The starting design is a 119-residue nanobody with no settled position on its target, a heme-binding protein from Granulosicoccus. All structures and binding outcomes here are computed predictions, not measurements.

Target: MLNHRPELNDTSALLILEAARNHAIAIGVAQNIVIVDASGHMLAMCRMQGAKFLSIETATAKAVTAASIAAPTGNAPEEAGKLLGITTQGKFTNLKGGLPVIIDGQVAGAVGVGSGAPDQDIAVAQAGIDALMQALA

Starting binder: QVQLAETGGGLVQPGGARTLSCAASESVSSFVYMGWYRQAPGKPRELVAEILSDGDIYYGDSLKGRFTISRDNAANTVNLQMNNLAPEDTALYYCNAALEKDSRYYSYWGQGTQVTVSS

A model of the two together, with the target as the first chain:
Amino acid sequence: MLNHRPELNDTSALLILEAARNHAIAIGVAQNIVIVDASGHMLAMCRMQGAKFLSIETATAKAVTAASIAAPTGNAPEEAGKLLGITTQGKFTNLKGGLPVIIDGQVAGAVGVGSGAPDQDIAVAQAGIDALMQALA
Amino acid sequence: QVQLAETGGGLVQPGGARTLSCAASESVSSFVYMGWYRQAPGKPRELVAEILSDGDIYYGDSLKGRFTISRDNAANTVNLQMNNLAPEDTALYYCNAALEKDSRYYSYWGQGTQVTVSS
Repeated sequence: MLNHRPELNDTSALLILEAARNHAIAIGVAQNIVIVDASGHMLAMCRMQGAKFLSIETATAKAVTAASIAAPTGNAPEEAGKLLGITTQGKFTNLKGGLPVIIDGQVAGAVGVGSGAPDQDIAVAQAGIDALMQALA
Repeated sequence: QVQLAETGGGLVQPGGARTLSCAASESVSSFVYMGWYRQAPGKPRELVAEILSDGDIYYGDSLKGRFTISRDNAANTVNLQMNNLAPEDTALYYCNAALEKDSRYYSYWGQGTQVTVSS
């Protein structure tokens, strides 16, 4: 018995990354952008010059968390989010800026963006996902 | 289901001005962001302007100073004022908005409105 689902590969991850980076350039905010597959393994990443280096860690955690929970990051109850962060040694984060890539109702991967304000991080991540969805249409 | 409807497109002379309007079926203040994109024939879709929920505004680099985005809560629209139009601005202009609901993120696109700047 086998599971079948769409999953991001390096080609789709690079497409997402380019569109997300272009959006970050357009809004003038240097970002760390991380794309993971459905299992939370990194497919691609970009550290834009000027991005806060600790946001490498938070962008990675946002991507991994979004893939794991199949939902945007940042919506767990505050206390549960802290405990999950501690229990997972930082792999889980309750910081906004992680978005899952959902295809046919299944998690195909996720995007995590850090170094901006929460709405900036979300806009950059969504721009990448929108570019993928347009290419798949 | 959120619906976005663009109006205000059409034919305009070089140097002219145009205001595009995007009417939303939900309050324009409820979106995480709203904005305008454009796509010229044979080119990728590019960001023109966006306004975030906190009121912060961003413009695409090539469009700075000529275009102004605003949110009109009374009319429930997001408007794009375009000045000093050139043939290079000829494109299909799309309204885009994102909403977070029930721990999900939804991105919506209008059908687009054509702006044609005659050369």

Numbering runs sequentially along each chain, and residues are the binder's unless marked as the target's. Each mutant is built on and compared with the template, the best design so far.

Q: How does Tyr33→Arg/Leu52→Ile, in the binding loops CDR1 and CDR2, affect the modelled bound state? With no settled pose, neither original residue has known partners.

A: It is destabilised. The mutant has no reliable pose either, so contacts cannot say why.

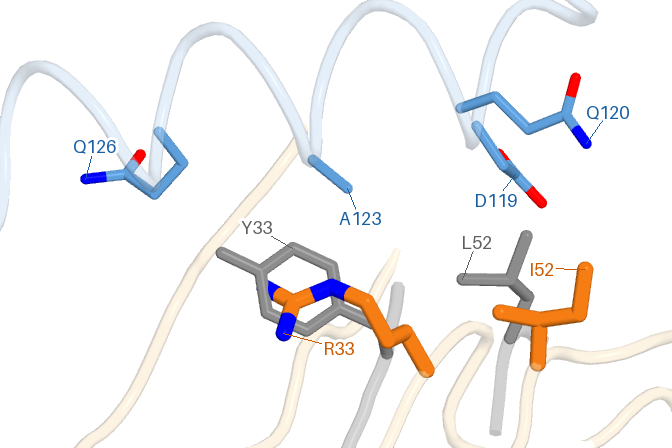
Tyr33→Arg/Leu52→Ile near target Asp119, Gln120, Ala123 and Gln126, with old side chains gray, new ones orange and target residues blue. The close-ups each come from a single predicted structure, whose polar contacts are dashed; some don't hold up in repeat predictions, and the text doesn't count them.

Q: Could Tyr105→Lys, swapping a CDR3 ring for a positive charge, tighten the predicted hold?

A: No, the predicted hold is looser, and the binder's placement stays uncertain.

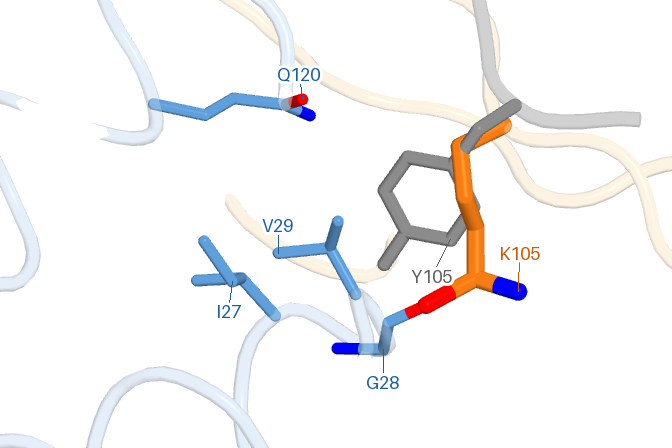
Tyr105→Lys near target Ile27 and Gln120, with the old binder overlaid on the new pose.

Q: Does Tyr59→Asp/Ser107→Gly, adding an acid to CDR2 and flexibility to CDR3, gain computed affinity?

A: No, computed affinity falls, and neither substitution can be singled out.

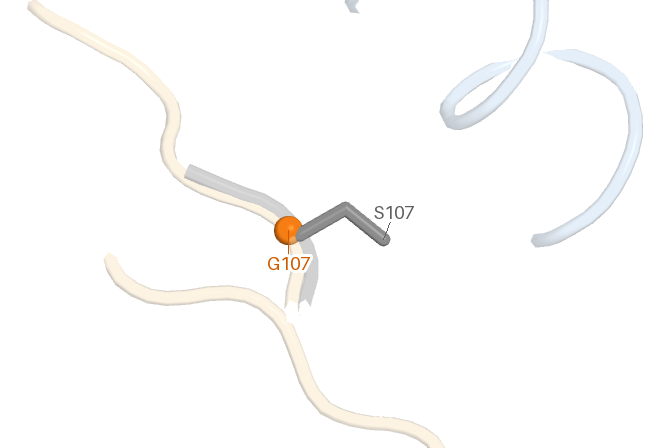
Ser107→Gly in overlay, with no target residue close enough to draw.

Q: Is Glu50→Leu/Tyr58→Leu, replacing an acid and a ring in CDR2, tolerated without loss of predicted affinity?

A: No, predicted affinity is lost. The two greasy leucines bring no definite pose.

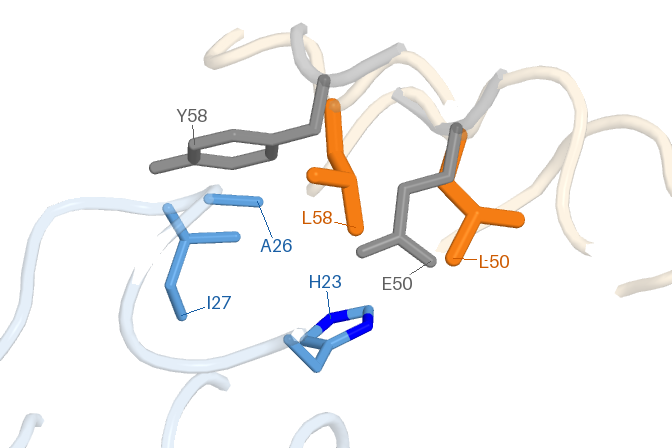
Glu50→Leu/Tyr58→Leu in overlay near target His23, Ala26 and Ile27.

Q: Would Ser107→Lys, putting a long cation in place of a small CDR3 residue, make the binder better?

A: Probably not; it looks worse, with no dependable contacts to explain it.

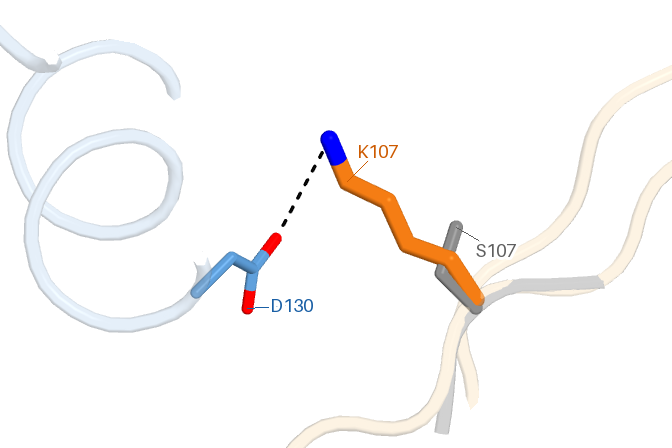
Ser107→Lys in overlay near target Asp130.

Q: Is Glu50→Asp/Tyr105→Arg, shortening the CDR2 acid and adding charge to CDR3, expected to strengthen binding?

A: No, it is expected to weaken it. The pose remains unresolved.

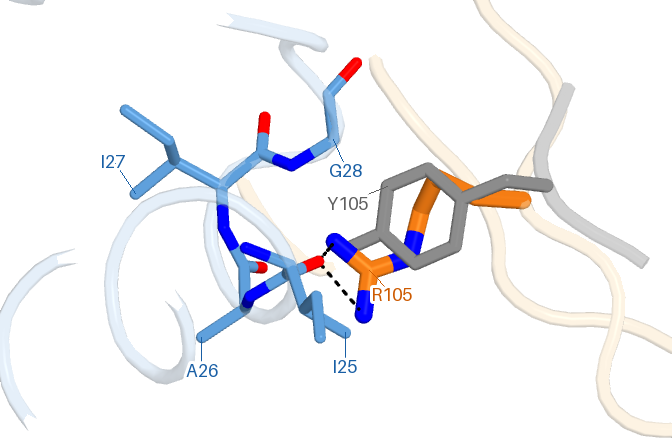
Tyr105→Arg in overlay near target Ile25 through Gly28.

Q: How would you characterise the impact of Glu50→Val/Tyr59→Phe, which strips polar groups from CDR2?

A: The modelled bound state is destabilised, again without a trustworthy structure to interpret.

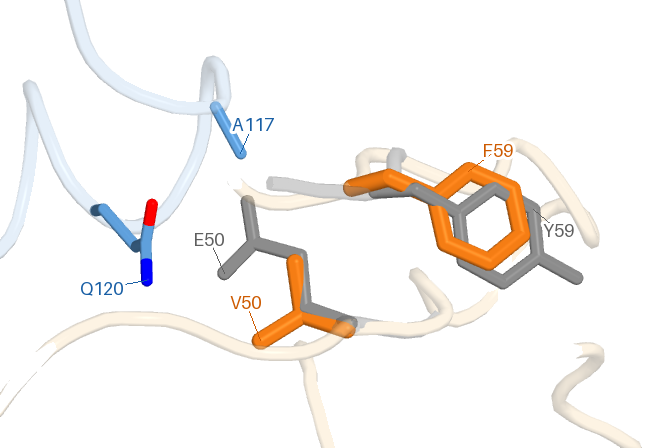
Glu50→Val/Tyr59→Phe in overlay near target Ala117 and Gln120.

Q: Could Tyr33→Glu, trading a CDR1 ring for an acid, give a tighter computed hold?

A: No, the computed hold loosens. Mutants with either charge here have now lost ground, perhaps because the position suits an uncharged ring.

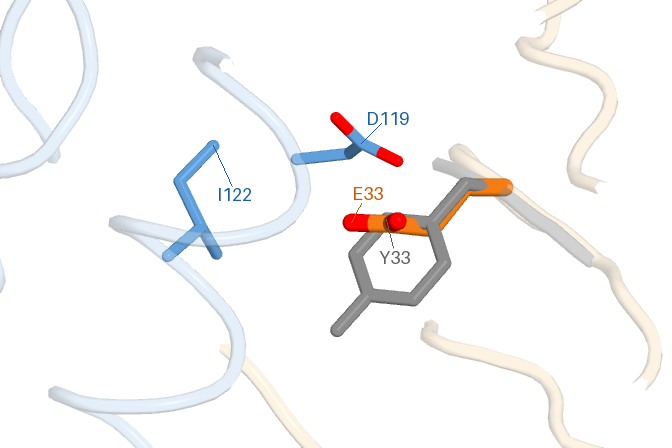
Tyr33→Glu in overlay near target Asp119 and Ile122.

Q: Does Ser53→Gly/Glu100→Leu, removing a CDR2 hydroxyl and a CDR3 charge, raise predicted affinity?

A: No, it reduces predicted affinity, for no clear structural reason. The starting design remains the template.

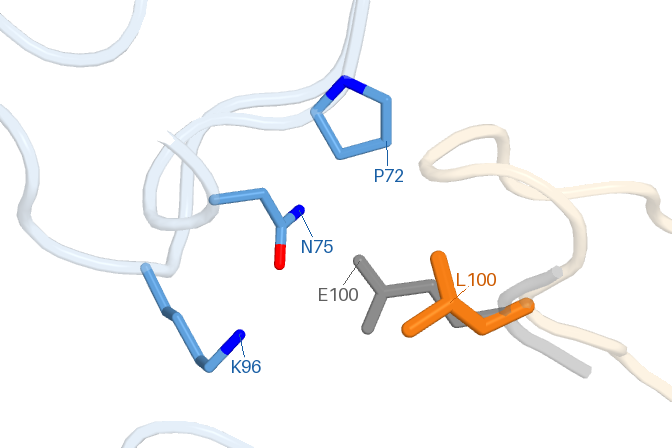
Glu100→Leu near target Pro72, Asn75 and Lys96.

Q: Is Val32→Lys/Met34→Ile, giving CDR1 a cation and a branched side chain, tolerated?

A: Yes, and predicted affinity even improves, making this the template. Neither new residue touches the target steadily, so the benefit may be indirect, perhaps through loop shape or attraction to the acidic target Asp119.

The binder now has a pose worth reading. It lies against two target helices, one bearing His23 and Ile27, the other Asp119, Gln120 and Gln126, while CDR3 reaches the loop at target Pro72.

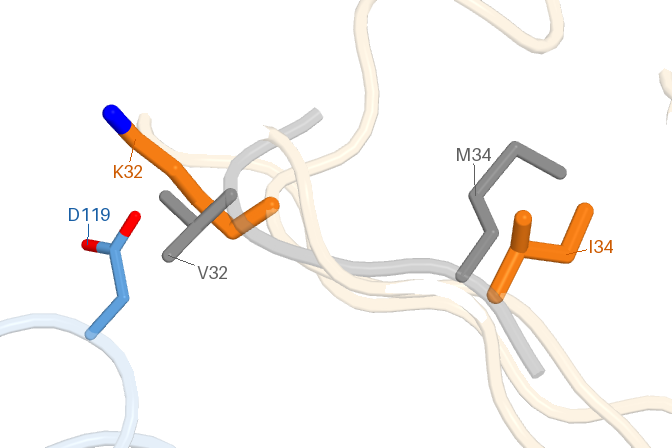
Val32→Lys/Met34→Ile with target Asp119.

Q: Would Tyr105→Arg improve the binder? The tyrosine nestles against target Pro72, Leu99 and Ile122.

A: Probably not; it looks far worse, and the pose becomes uncertain again. That nonpolar patch likely welcomes an aromatic ring but cannot repay the cost of taking a charged group out of water.

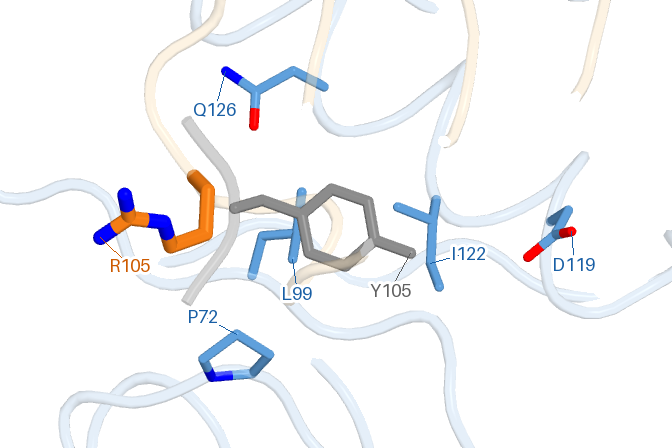
Tyr105→Arg laid onto the template's pose near target Pro72, Leu99 and Ile122.

Q: Is Leu52→Ile/Tyr59→Gly expected to strengthen binding? Leu52 only grazes target Gln120, as Tyr59 does target Ala26.

A: No, predicted binding weakens and the placement turns unreliable. Such light contacts explain little, though glycine may loosen the backbone supporting CDR2.

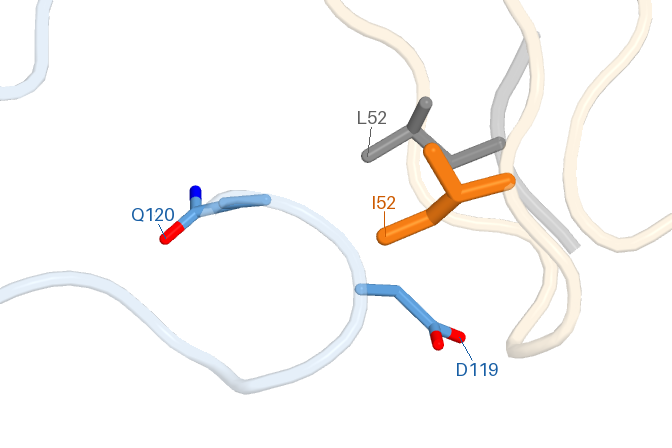
Leu52→Ile near target Asp119 and Gln120.

Q: What does Tyr58→Phe/Tyr105→Arg do to the bound state? Tyr58 rests on target Ile27 and hydrogen-bonds to target Gln120, while Tyr105 covers its nonpolar patch.

A: The modelled complex is greatly destabilised and has no clear pose. Phenylalanine lacks the hydrogen-bonding hydroxyl, but Arg105 is very damaging alone, so the effect of Phe58 is unknown.

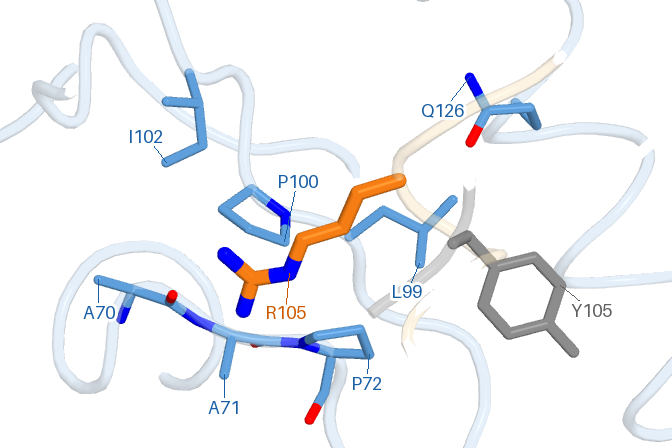
Tyr105→Arg laid onto the template's pose near target Ala70, Pro72, Leu99 and Gln126.

Q: Could Leu52→Trp/Asp56→Ala tighten the predicted hold? Leu52 just brushes target Gln120, and Asp56 has no lasting partner.

A: Yes, the predicted hold is far tighter, and this becomes the template. Trp52 spreads across target Ile27, Asp119, Gln120 and Ala123, while Ala56 makes no steady contact. The broad indole probably helps by bridging both helices, although removing an acid may also matter.

The surroundings shift too. Lys32 now lies against target Asp119, and Glu100 comes close to that same acid, a potential repulsion. Tyr33 leaves target Gln126, Leu47 leaves target His23, and Ser53 gives up its hydrogen bond to target Asp119.

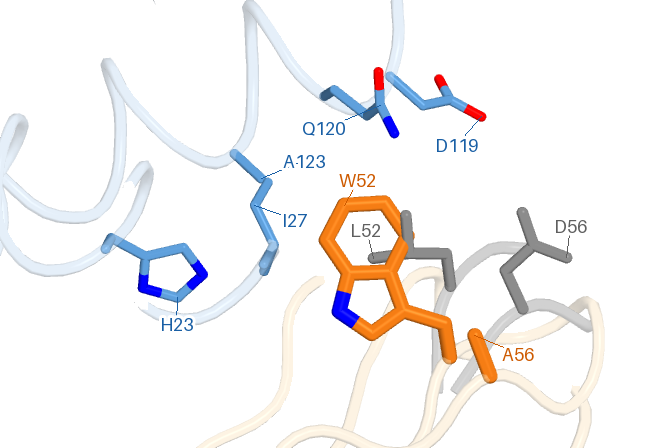
Leu52→Trp/Asp56→Ala with target His23, Ile27, Asp119, Gln120 and Ala123.

Q: Does Tyr33→Phe/Ser103→Asp gain computed affinity? Tyr33 sits on target Ala123, and Ser103 touches and hydrogen-bonds to target Asn75.

A: No, computed affinity drops. Both new residues keep their neighbours, but the hydrogen bond disappears and Tyr105 slips off target Leu99. That suggests Asp103 disturbs CDR3, without ruling out a cost from Phe33.

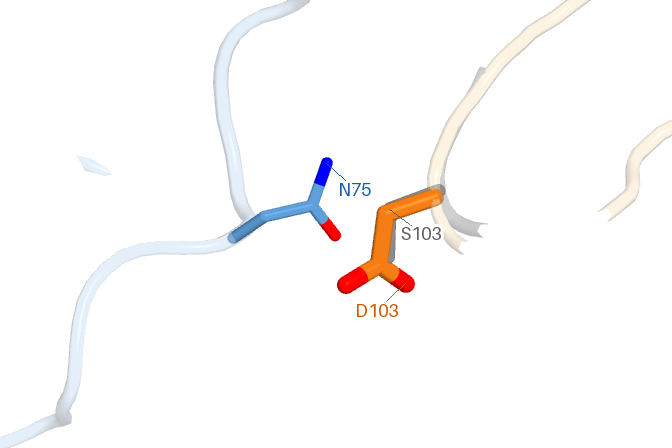
Ser103→Asp beside target Asn75.

Q: Is the double reversion Lys32→Val/Trp52→Leu tolerated? Lys32 forms a salt bridge with target Asp119, and Trp52 spans the two helices.

A: No, much predicted affinity is lost. Val32 still touches target Asp119 but cannot pair with its charge, and Leu52 reaches only target Gln120. The earlier contacts of Tyr33, Leu47 and Ser53 return and Glu100 moves away from target Asp119, yet this does not compensate. Since Ala56 and Ile34 remain, the lysine, the tryptophan or both appear to carry much of the progress.

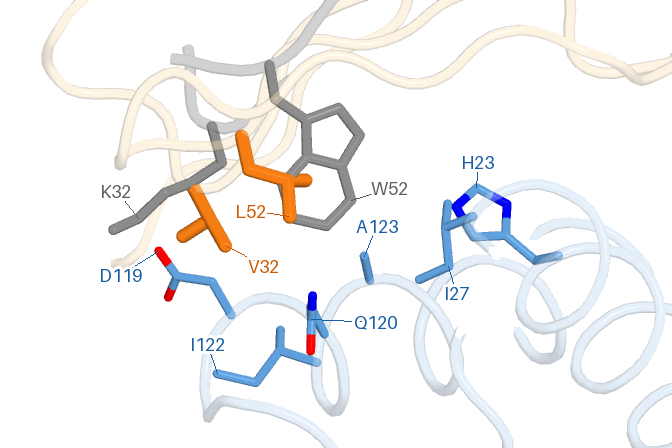
Lys32→Val/Trp52→Leu near target Ile27, Asp119, Gln120 and Ala123.

Q: Would Ser103→Gly make the binder better? This is the serine that hydrogen-bonds to target Asn75.

A: Probably not; it looks far worse. Gly103 only skims target Pro72 and Asn75, and Tyr105 loses its seat on target Pro72 and Leu99. As with Asp103, the disturbance spreads along the loop, suggesting that the serine's hydrogen bond helps position the tyrosine.

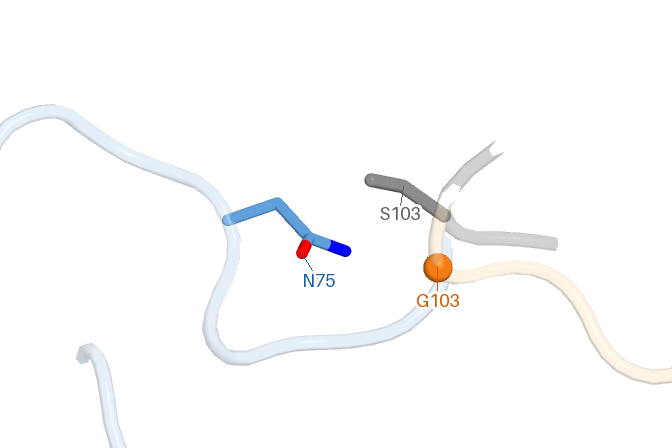
Ser103→Gly beside target Asn75.

Q: Is Ala98→Leu expected to strengthen binding? This small CDR3 residue has no consistent contact with the target.

A: Yes, stronger binding is predicted, and the substitution is kept. Leu98 reaches target Gln126, plausibly filling space that alanine leaves empty. Lys32 no longer lies against target Asp119 but keeps the salt bridge, and Glu100 is no longer close to that acid, which may ease repulsion.

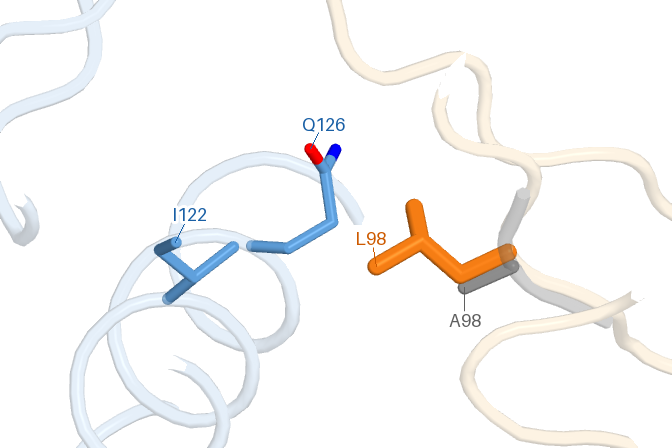
Ala98→Leu near target Ile122 and Gln126.

This last mutant is the best overall. It carries Val32→Lys/Met34→Ile/Leu52→Trp/Asp56→Ala/Ala98→Leu, has a confidently modelled interface, and is predicted to bind far better than the starting design.

Final binder: QVQLAETGGGLVQPGGARTLSCAASESVSSFKYIGWYRQAPGKPRELVAEIWSDGAIYYGDSLKGRFTISRDNAANTVNLQMNNLAPEDTALYYCNALLEKDSRYYSYWGQGTQVTVSS

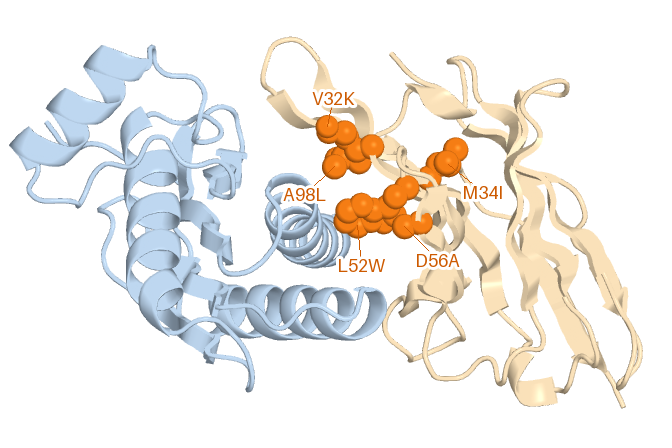
The final complex, with the target pale blue, the binder pale orange and side chains that differ from the start as orange spheres.

So what does this target want? The predictions favor aromatic rings at two sites: Trp52 across the helices at target Ile27 and Ala123, and Tyr105 on target Pro72, Leu99 and Ile122. They also favor a small hydrogen-bonding serine at 103 facing target Asn75, a leucine at 98 long enough to reach target Gln126, and probably a cation at 32 for target Asp119. The substitutions at 32 and 52 are never tested alone, so their individual worth is inferred.

Around these, Tyr33 rests on target Ala123 and Tyr58 on target Ile27. Hydrogen bonds link Tyr37 and Glu50 to target His23, Ser107 to target Asp130, and Gln39 to target Gln134. The framework adds packing as well, with Arg45 on target Gln134 and Trp109 on target Asp130.

The predictions argue most clearly against a positive charge at 105, glycine at 103, and giving up Lys32 and Trp52 together. Mutants altered at 33, 50, 58, 59 or 107 also fare worse, but those are softer warnings, because each involves paired substitutions or an uncertain pose.